Design review of a minibinder against a JAB domain-containing protein

The surface covered by the binder lay on a JAB domain-containing protein from Alphaproteobacteria. It took in helical segments, parts of strands and the neighbouring loops, with a mixture of hydrophobic and charged side chains.

Target sequence: MNVEVTSDVIARLREESDKADPQECCGILTGREDRIEGAIPAANVAADPARHFEIDPATLLAAHRAARRGGPEVLGYYHSHPVGHPVPSATDCEHSTGDLRVWAIIATGQVAFWRDTGNGFAPVTYHIVGPTASLGQNPNA

Starting minibinder, 88 residues: SAAERAEERRRRVVDAGVDAVARRLVDEGNARRYRRYVEEFPELPHFLARVARMIDDGRLPASAFLLLEEYLPPEIFARLRERFERRR

Structure prediction before any mutation:
Amino acid sequence: MNVEVTSDVIARLREESDKADPQECCGILTGREDRIEGAIPAANVAADPARHFEIDPATLLAAHRAARRGGPEVLGYYHSHPVGHPVPSATDCEHSTGDLRVWAIIATGQVAFWRDTGNGFAPVTYHIVGPTASLGQNPNA
Amino acid sequence: SAAERAEERRRRVVDAGVDAVARRLVDEGNARRYRRYVEEFPELPHFLARVARMIDDGRLPASAFLLLEEYLPPEIFARLRERFERRR
């Protein structure tokens, strides 16, 4: 099972992880069908954001409302591990809902994708898509 | 396919008993309105179960909770507030 991810999403996830360090960043992955085309940063409302994440529920609601109004679909979530590996933690597994959505985890500049199966997170093969050279040099700096 | 995964996600929400938690947040007087909200917002039962769990576990700060009022139907927010205040 394959997931497509645009290069600007990968770059955005790395940027958000770097900005939040030493805290965990988090947010919402959006797009259409099996293609992740956007990332919506969310406030990390966990009591200890250096060690845990909780996506701001208002941001999550707003993303679902936008999708129902014809905007991009909510395909999954992301968060970072400032110290560690891009692998679901025990806490991540406890918070799984088995909804088959994709979780992106960022650690040390590496991004890995996982599917929430309800019986643990399964690794997801992904590949980068979309326009290449011009998008790879983000002009919005 | 994305359509198959979307249908599986909806089924898993129901199968996991998430809707039972959401129904406990809505009394009989609001049942028809709750069904309408779910028709317009199919992820609502899953979201409510997530928020209720965050409240019960003490993982939802008051500031983040209060922002939900803008996005939720008033009767649903009132039930979450009762739960939030009962927790602390």
């Amino acid at each position: 099972m394959n997931v497509e991810v645009t290069s600007d999403v990968i770059a955005r996830l790395r940027e958000e992880s770097d900005k939040a360090d030493p805290q965990e960043c988090c947010g919402i992955l959006t797009g259409r069908e099996d293609r992740i085309e956007g990332a919506i940063p969310a406030a990390n409302v966990a009591a200890d954001p250096a060690r845990h994440f909780e996506i701001d529920p208002a941001t999550l609601l707003a993303a679902h409302r936008a999708a129902r109004r014809g905007g991009p679909e909510v395909l999954g979530y992301y968060h970072s591990h400032p110290v560690g590996h891009p692998v679901p933690s025990a806490t991540d597994c406890e918070h799984s809902t088995g909804d088959l959505r994709v979780w992106a985890i960022i650690a040390t500049g590496q991004v890995a994708f996982w599917r929430d199966t309800g019986n643990g997170f399964a690794p997801v093969t992904y590949h980068i898509v979309g326009p290449t050279a011009s998008l790879g040099q983000n002009p919005n700096a | 396919s994305a359509a198959e995964r979307a249908e599986e996600r909806r089924r898993r929400v129901v199968d996991a008993g998430v809707d039972a938690v959401a129904r406990r947040l809505v009394d009989e007087g609001n049942a028809r309105r709750y069904r309408r909200y779910v028709e317009e917002f199919p992820e609502l039962p899953h979201f409510l179960a997530r928020v209720a769990r965050m409240i019960d576990d003490g993982r939802l700060p008051a500031s983040a909770f209060l922002l939900l009022e803008e996005y939720l139907p008033p009767e649903i927010f009132a039930r979450l507030r009762e739960r939030f205040e009962r927790r602390r």

Every structure and binding outcome described here was predicted by computation, and none was measured.

Design 1. Swapped into the starting binder, R59Y in a loop and L68D in helix 4 impaired predicted binding. The mutations replaced a positive charge with an aromatic ring and a hydrophobic side chain with an acid. Neither binder could be placed reliably on the target, so no contacts explained the decline.

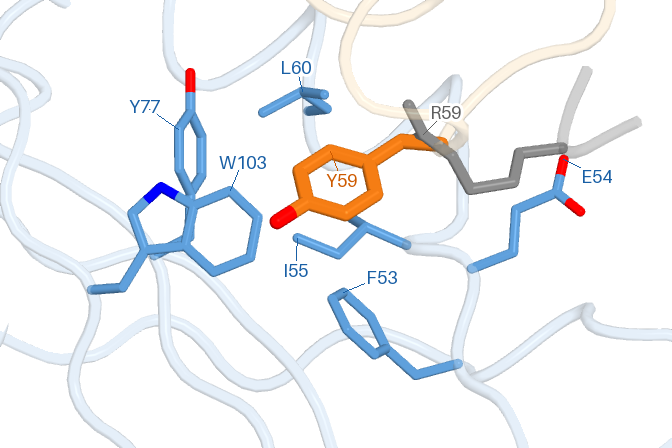
R59Y with the old binder laid onto the new pose, showing the old side chain in gray, the new one in orange and target residues, including Phe53, Glu54 and Trp103, in blue. Here and below, any dashes link polar atoms that lie close in one sampled model; only those that persist from model to model count as bonds in the text.

Design 2. Next to the starting binder, the R50Q variant was predicted to bind worse. The mutation removed a positive charge from helix 3, but the binder still had no dependable position from which to read a cause.

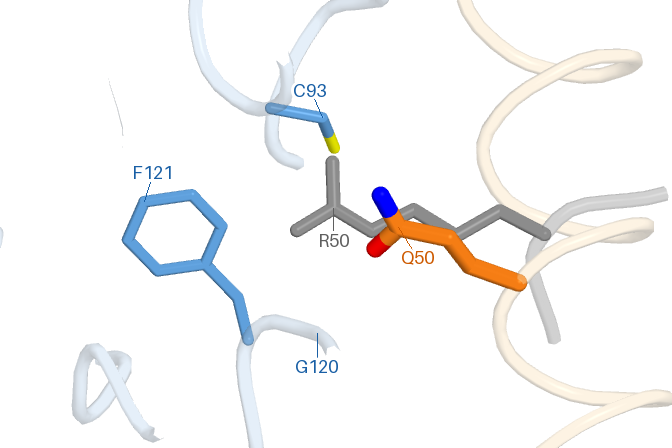
R50Q with the old binder laid onto the new pose, beside target Cys93, Gly120 and Phe121.

Design 3. Computationally, the binder carrying A2K in helix 1 and E43L in helix 3 bound less favorably than the starting binder. Both mutations made the net charge more positive. Placement remained uncertain, leaving the result unexplained, and the starting sequence stayed the best design so far.

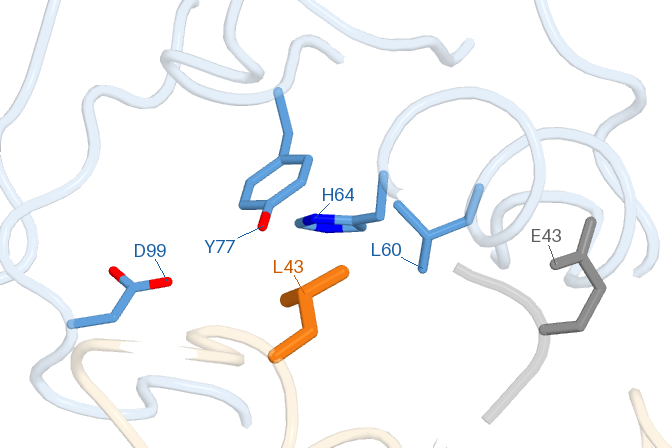
E43L with the old binder laid onto the new pose, beside target Leu60, His64, Tyr77 and Asp99.

Design 4. For variant F47I, in helix 3, predicted affinity was far higher than for the starting binder. With Phe47 the binder had no defined placement, whereas Ile47 settled against Leu60 and Leu61 on a target helix. A compact, branched side chain probably fitted these leucines better than a broad ring. F47I was carried forward.

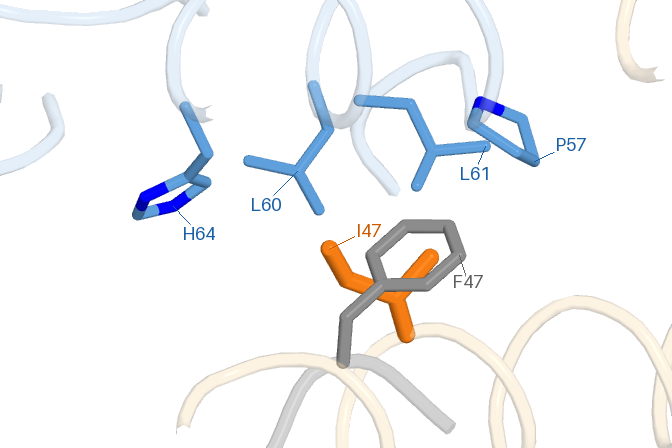
F47I beside target Pro57, Leu60, Leu61 and His64.

Design 5. Introducing I47M into the best design so far sharply lowered its predicted affinity. Ile47 had rested on target Leu60 and Leu61, and with methionine the binder could no longer be placed reliably. Methionine is hydrophobic too, but longer and more flexible, which suggested that shape mattered here. Ile47 stayed.

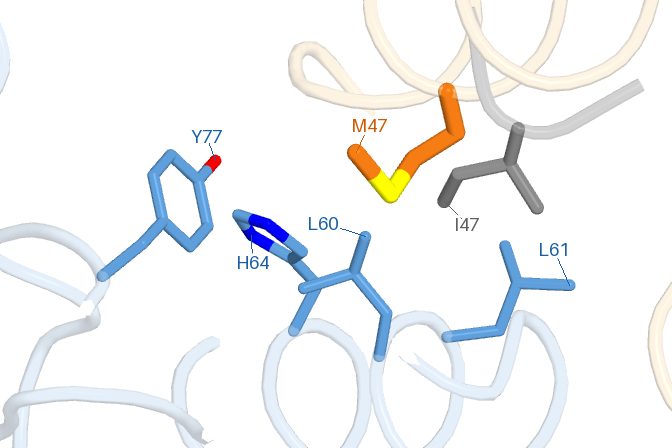
I47M beside target Leu60, Leu61, His64 and Tyr77.

Design 6. Swapped into helix 3 of the best design so far, H46Y greatly boosted predicted binding. His46 had touched target Thr97, while Tyr46 lay against target Leu60, Tyr77 and Trp103, a hydrophobic and aromatic group that plausibly suited the larger ring. The binder shifted, bringing its Val13 to target Leu100, its Pro45 to target Thr97 and its Arg50 into a hydrogen bond with the backbone of target Phe53. Binder Phe41 left target Leu61 and His64, and binder Glu43 lost a salt bridge to target Arg101. H46Y was kept.

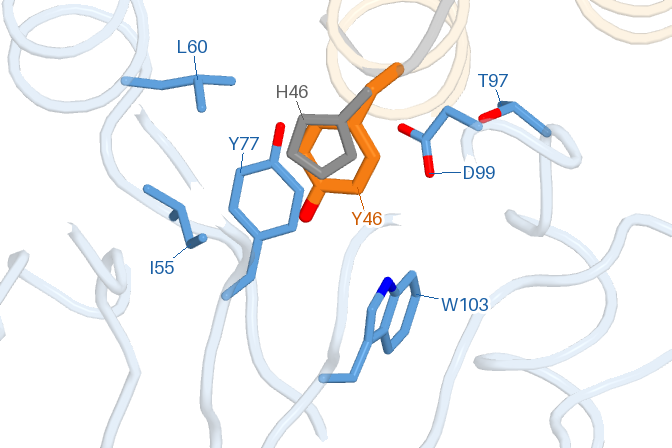
H46Y with the old binder laid onto the new pose, beside target Leu60, Tyr77, Thr97 and Trp103.

Design 7. Next to the best design so far, the variant with F41Q and E43L was predicted to bind far worse. Phe41, in the loop before helix 3, had leaned on target Arg68, while Glu43 had formed a salt bridge with that arginine and touched target His64. The variant had no reliable placement. Losing both partners of Arg68 was a plausible cause, though the two effects could not be separated.

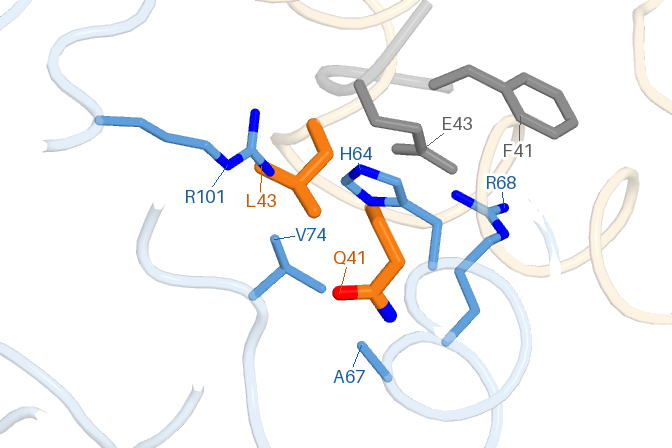
E43L and F41Q with the variant laid onto the earlier design's pose, beside target His64, Arg68 and Arg101.

Design 8. Computationally, the binder carrying R50P bound much less favorably than the best design so far. Arg50 had hydrogen-bonded to the backbone of target Phe53, paired with target Glu54 and touched target His95. Proline offers neither polar interaction and probably also distorted helix 3. The binder lost its defined position.

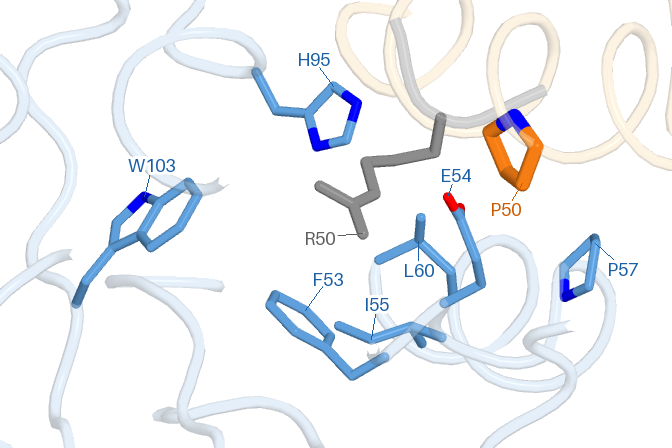
R50P beside target Phe53, Glu54, Ile55 and His95.

Design 9. For the variant with R23K in helix 1 and Y71Q in helix 4, predicted affinity was far lower than for the best design so far. Arg23 had only grazed target Glu94 and Ser96, and Lys23 made no lasting contact. Tyr71 had covered target Leu61, His64, Arg65 and Arg68, whereas Gln71 met target Ala58, Leu61 and Ala62 and hydrogen-bonded to Arg65. The binder shifted, regaining the contacts lost in design 6 but giving up those it had made with target Tyr77, Thr97 and Leu100. Removal of the ring seemed the likelier cause, but was not tested alone.

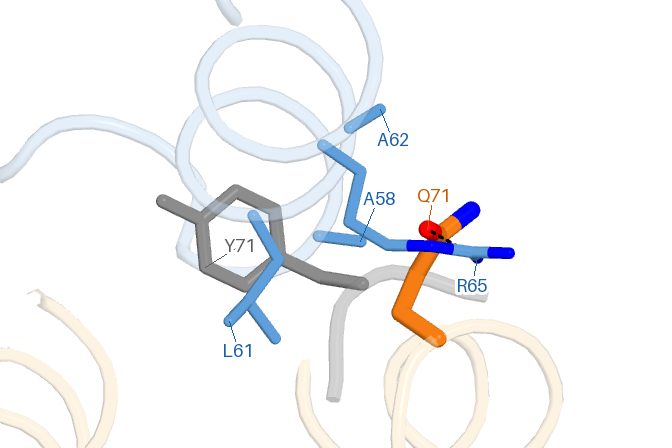
Y71Q with the old binder laid onto the new pose, beside target Ala58, Leu61, Ala62 and Arg65.

Design 10. Introducing F41Q and E43D into the best design so far greatly lowered its predicted affinity. Gln41 hydrogen-bonded to target Arg68 in place of the ring contact, and Asp43 kept both the salt bridge to Arg68 and the contact with target His64. The binder nevertheless moved. Among other changes, its Val13 slid from target Leu100 to Thr97 and its Glu40 lost a backbone hydrogen bond to target Arg68. Keeping the charge pair was apparently not enough.

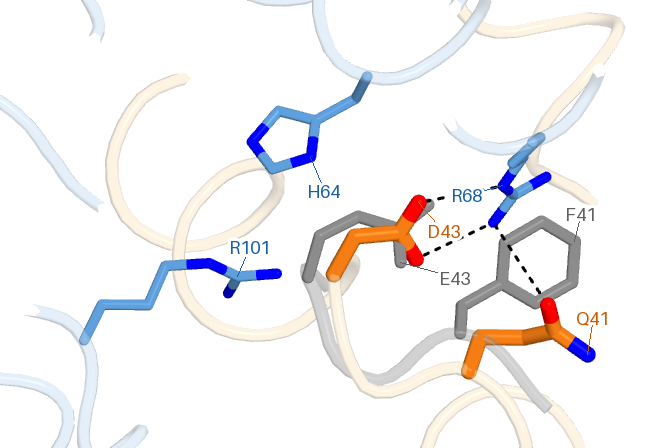
E43D and F41Q beside target His64, Arg68 and Arg101.

Design 11. Swapped into the best design so far, E40Q in helix 2 and R50Q in helix 3 improved predicted binding. Gln40 kept the backbone hydrogen bond to target Arg68. Gln50 traded the arginine's contacts with target Phe53, Glu54 and His95 for a hydrogen bond to the backbone of target Ile55 and contact with target Leu60. Binder Arg59 left target Ala46 and took over the salt bridge to target Glu54, while binder Val51 reached target Pro57. R50Q had fared worse in design 2, so the gain may have depended on E40Q or on the mutations adopted since. Both were carried forward.

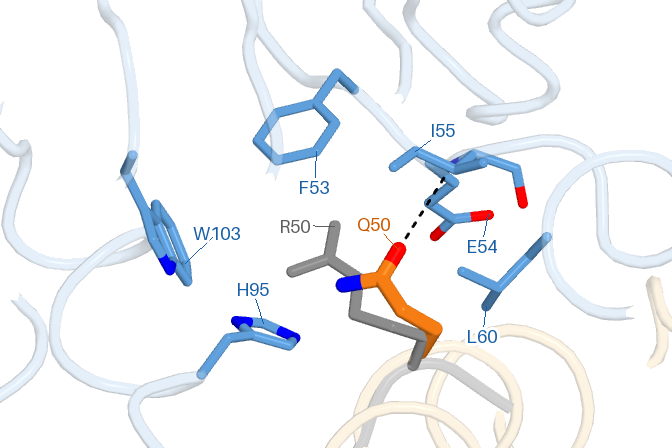
R50Q beside target Phe53, Glu54, Ile55, Leu60 and His95.

Design 12. Next to the new best design so far, the M54A variant was predicted to bind far worse. Met54, in helix 3, had spanned target Val45, Glu54 and Pro57, and alanine only brushed the last two. Its methyl group was probably too short to fill that space.

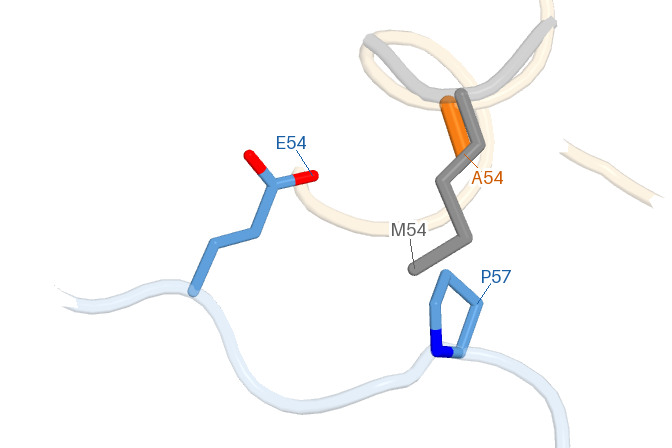
M54A with the old binder laid onto the new pose, beside target Glu54 and Pro57.

Design 13. Computationally, the binder carrying the loop mutation R59K bound less favorably than the best design so far. Arg59 had hydrogen-bonded to the backbone of target Val45, touched target Ala47 and paired with target Glu54. Lysine kept only the Ala47 contact, and binder Gln50 and Val51 lost their hold on target Ile55, Leu60 and Pro57. Positive charge alone seemed unable to replace arginine's forked group, which can serve two partners at once.

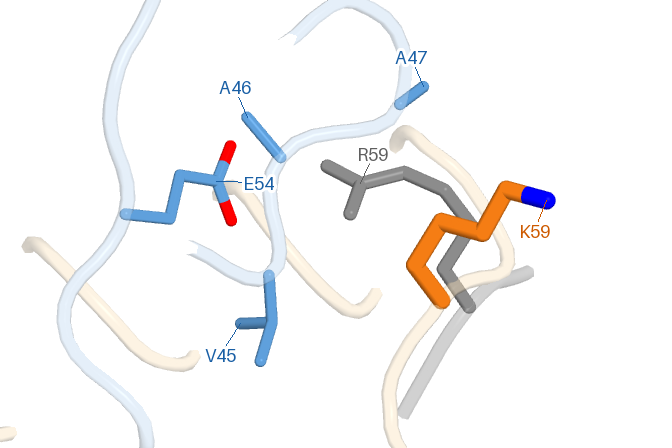
R59K beside target Val45, Ala46, Ala47 and Glu54.

Design 14. For variant R59L, predicted affinity was far lower than for the best design so far. Leucine lay against target Ala46 and Ala47 but could form neither of arginine's polar bonds. Binder Gln50 and Val51 again parted from target Leu60 and Pro57. The steeper decline than with lysine suggested that charge still had some value near target Glu54.

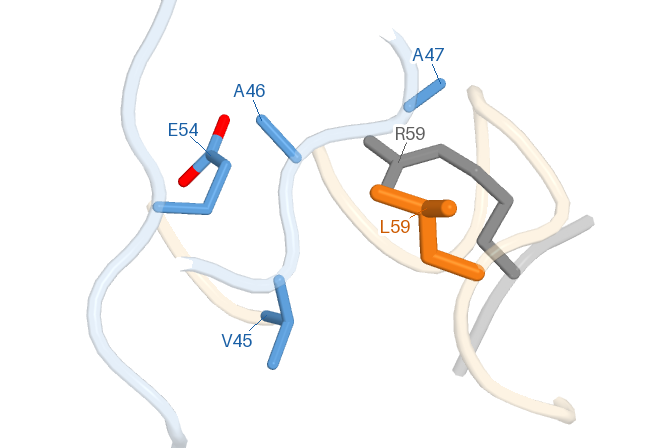
R59L beside target Val45, Ala46, Ala47 and Glu54.

Design 15. Introducing I47L into the best design so far sharply lowered its predicted affinity. Leu47 still touched target Leu60 and Leu61 but lost the isoleucine's contact with target His64. Binder Gln50 moved from target Leu60 to Glu54, binder Met54 left that glutamate, and binder Gln40 lost its backbone bond to target Arg68. Since the two side chains are isomers, isoleucine's branch close to the backbone probably mattered, consistent with the phenylalanine and methionine results.

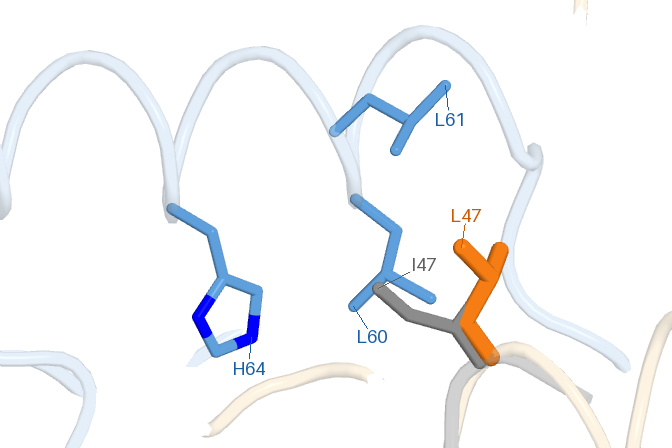
I47L beside target Leu60, Leu61 and His64.

Design 16. Swapped into the best design so far, Q40E in helix 2 and F84W in helix 5 severely impaired predicted binding. Glu40 retained the backbone bond to target Arg68, and binder position 84 had no persistent target contact before or after. Binder Gln50 and Met54 lost contact with target Leu60 and Glu54, respectively. Contacts at the mutated sites did not explain the loss, and neither mutation could be singled out.

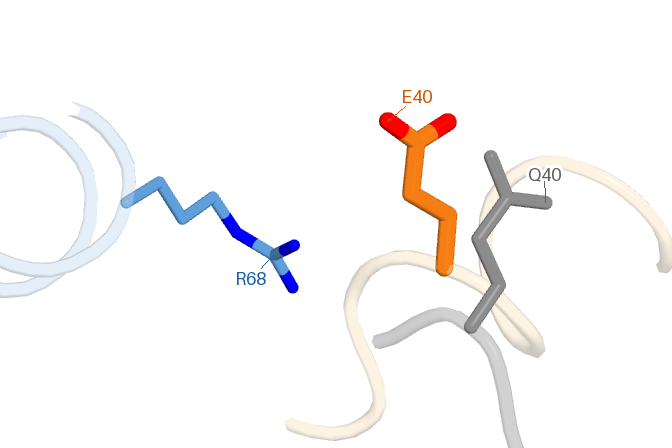
Q40E beside target Arg68.

Design 17. Next to the best design so far, the R12M variant was predicted to bind worse. Neither side chain at this helix 1 position touched the target consistently, so the contacts offered no explanation.

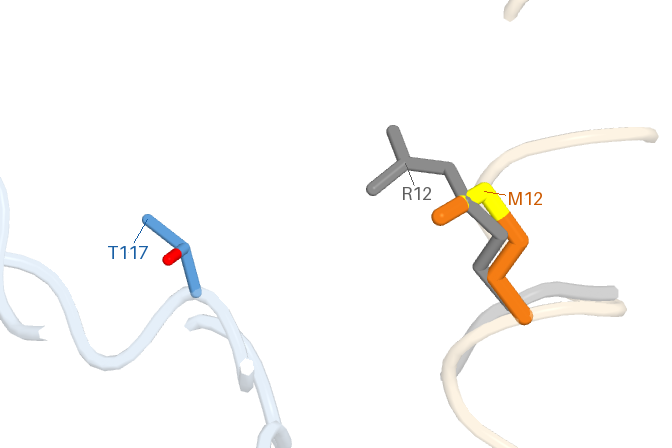
R12M with target Thr117.

The best design overall was design 11, which carried E40Q, H46Y, F47I and R50Q. It was predicted to bind far better than the starting binder, with a confidently modelled interface.

Final sequence: SAAERAEERRRRVVDAGVDAVARRLVDEGNARRYRRYVEQFPELPYILAQVARMIDDGRLPASAFLLLEEYLPPEIFARLRERFERRR

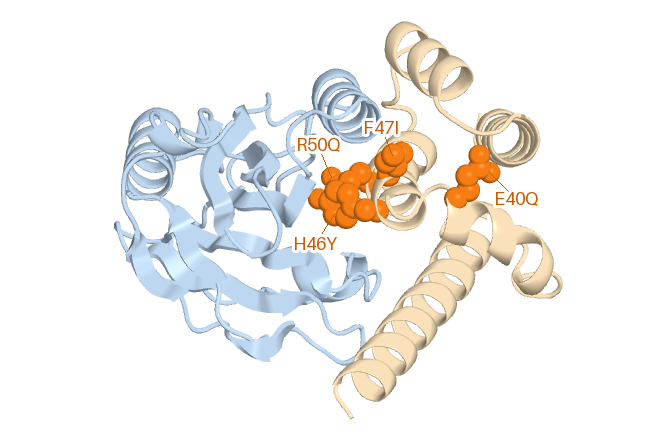
The whole final complex, with the target in pale blue, the binder in pale orange and the side chains that differ from the start as orange spheres.

The predictions favored an interface centred on binder helix 3. They preferred isoleucine at position 47 against target Leu60, Leu61 and His64, and tyrosine at 46 against target Leu60 and Tyr77. Long, hydrophobic Met54 reached target Val45 and Pro57. Gln50 supplied a hydrogen bond to the backbone of target Ile55, although its benefit appeared only together with Gln40.

Around that core, the predictions favored arginine at binder position 59, linking target Glu54 and the backbone of target Val45. Near target His64 and Arg68, they favored keeping the binder's aromatic Phe41 and Tyr71 and acidic Glu43, on evidence from paired mutations only. The binder substitutions to avoid were phenylalanine, methionine or leucine at 47, proline at 50, alanine at 54, and lysine or leucine at 59. In these models, even conservative replacements were costly when they changed a side chain's shape or hydrogen bonding.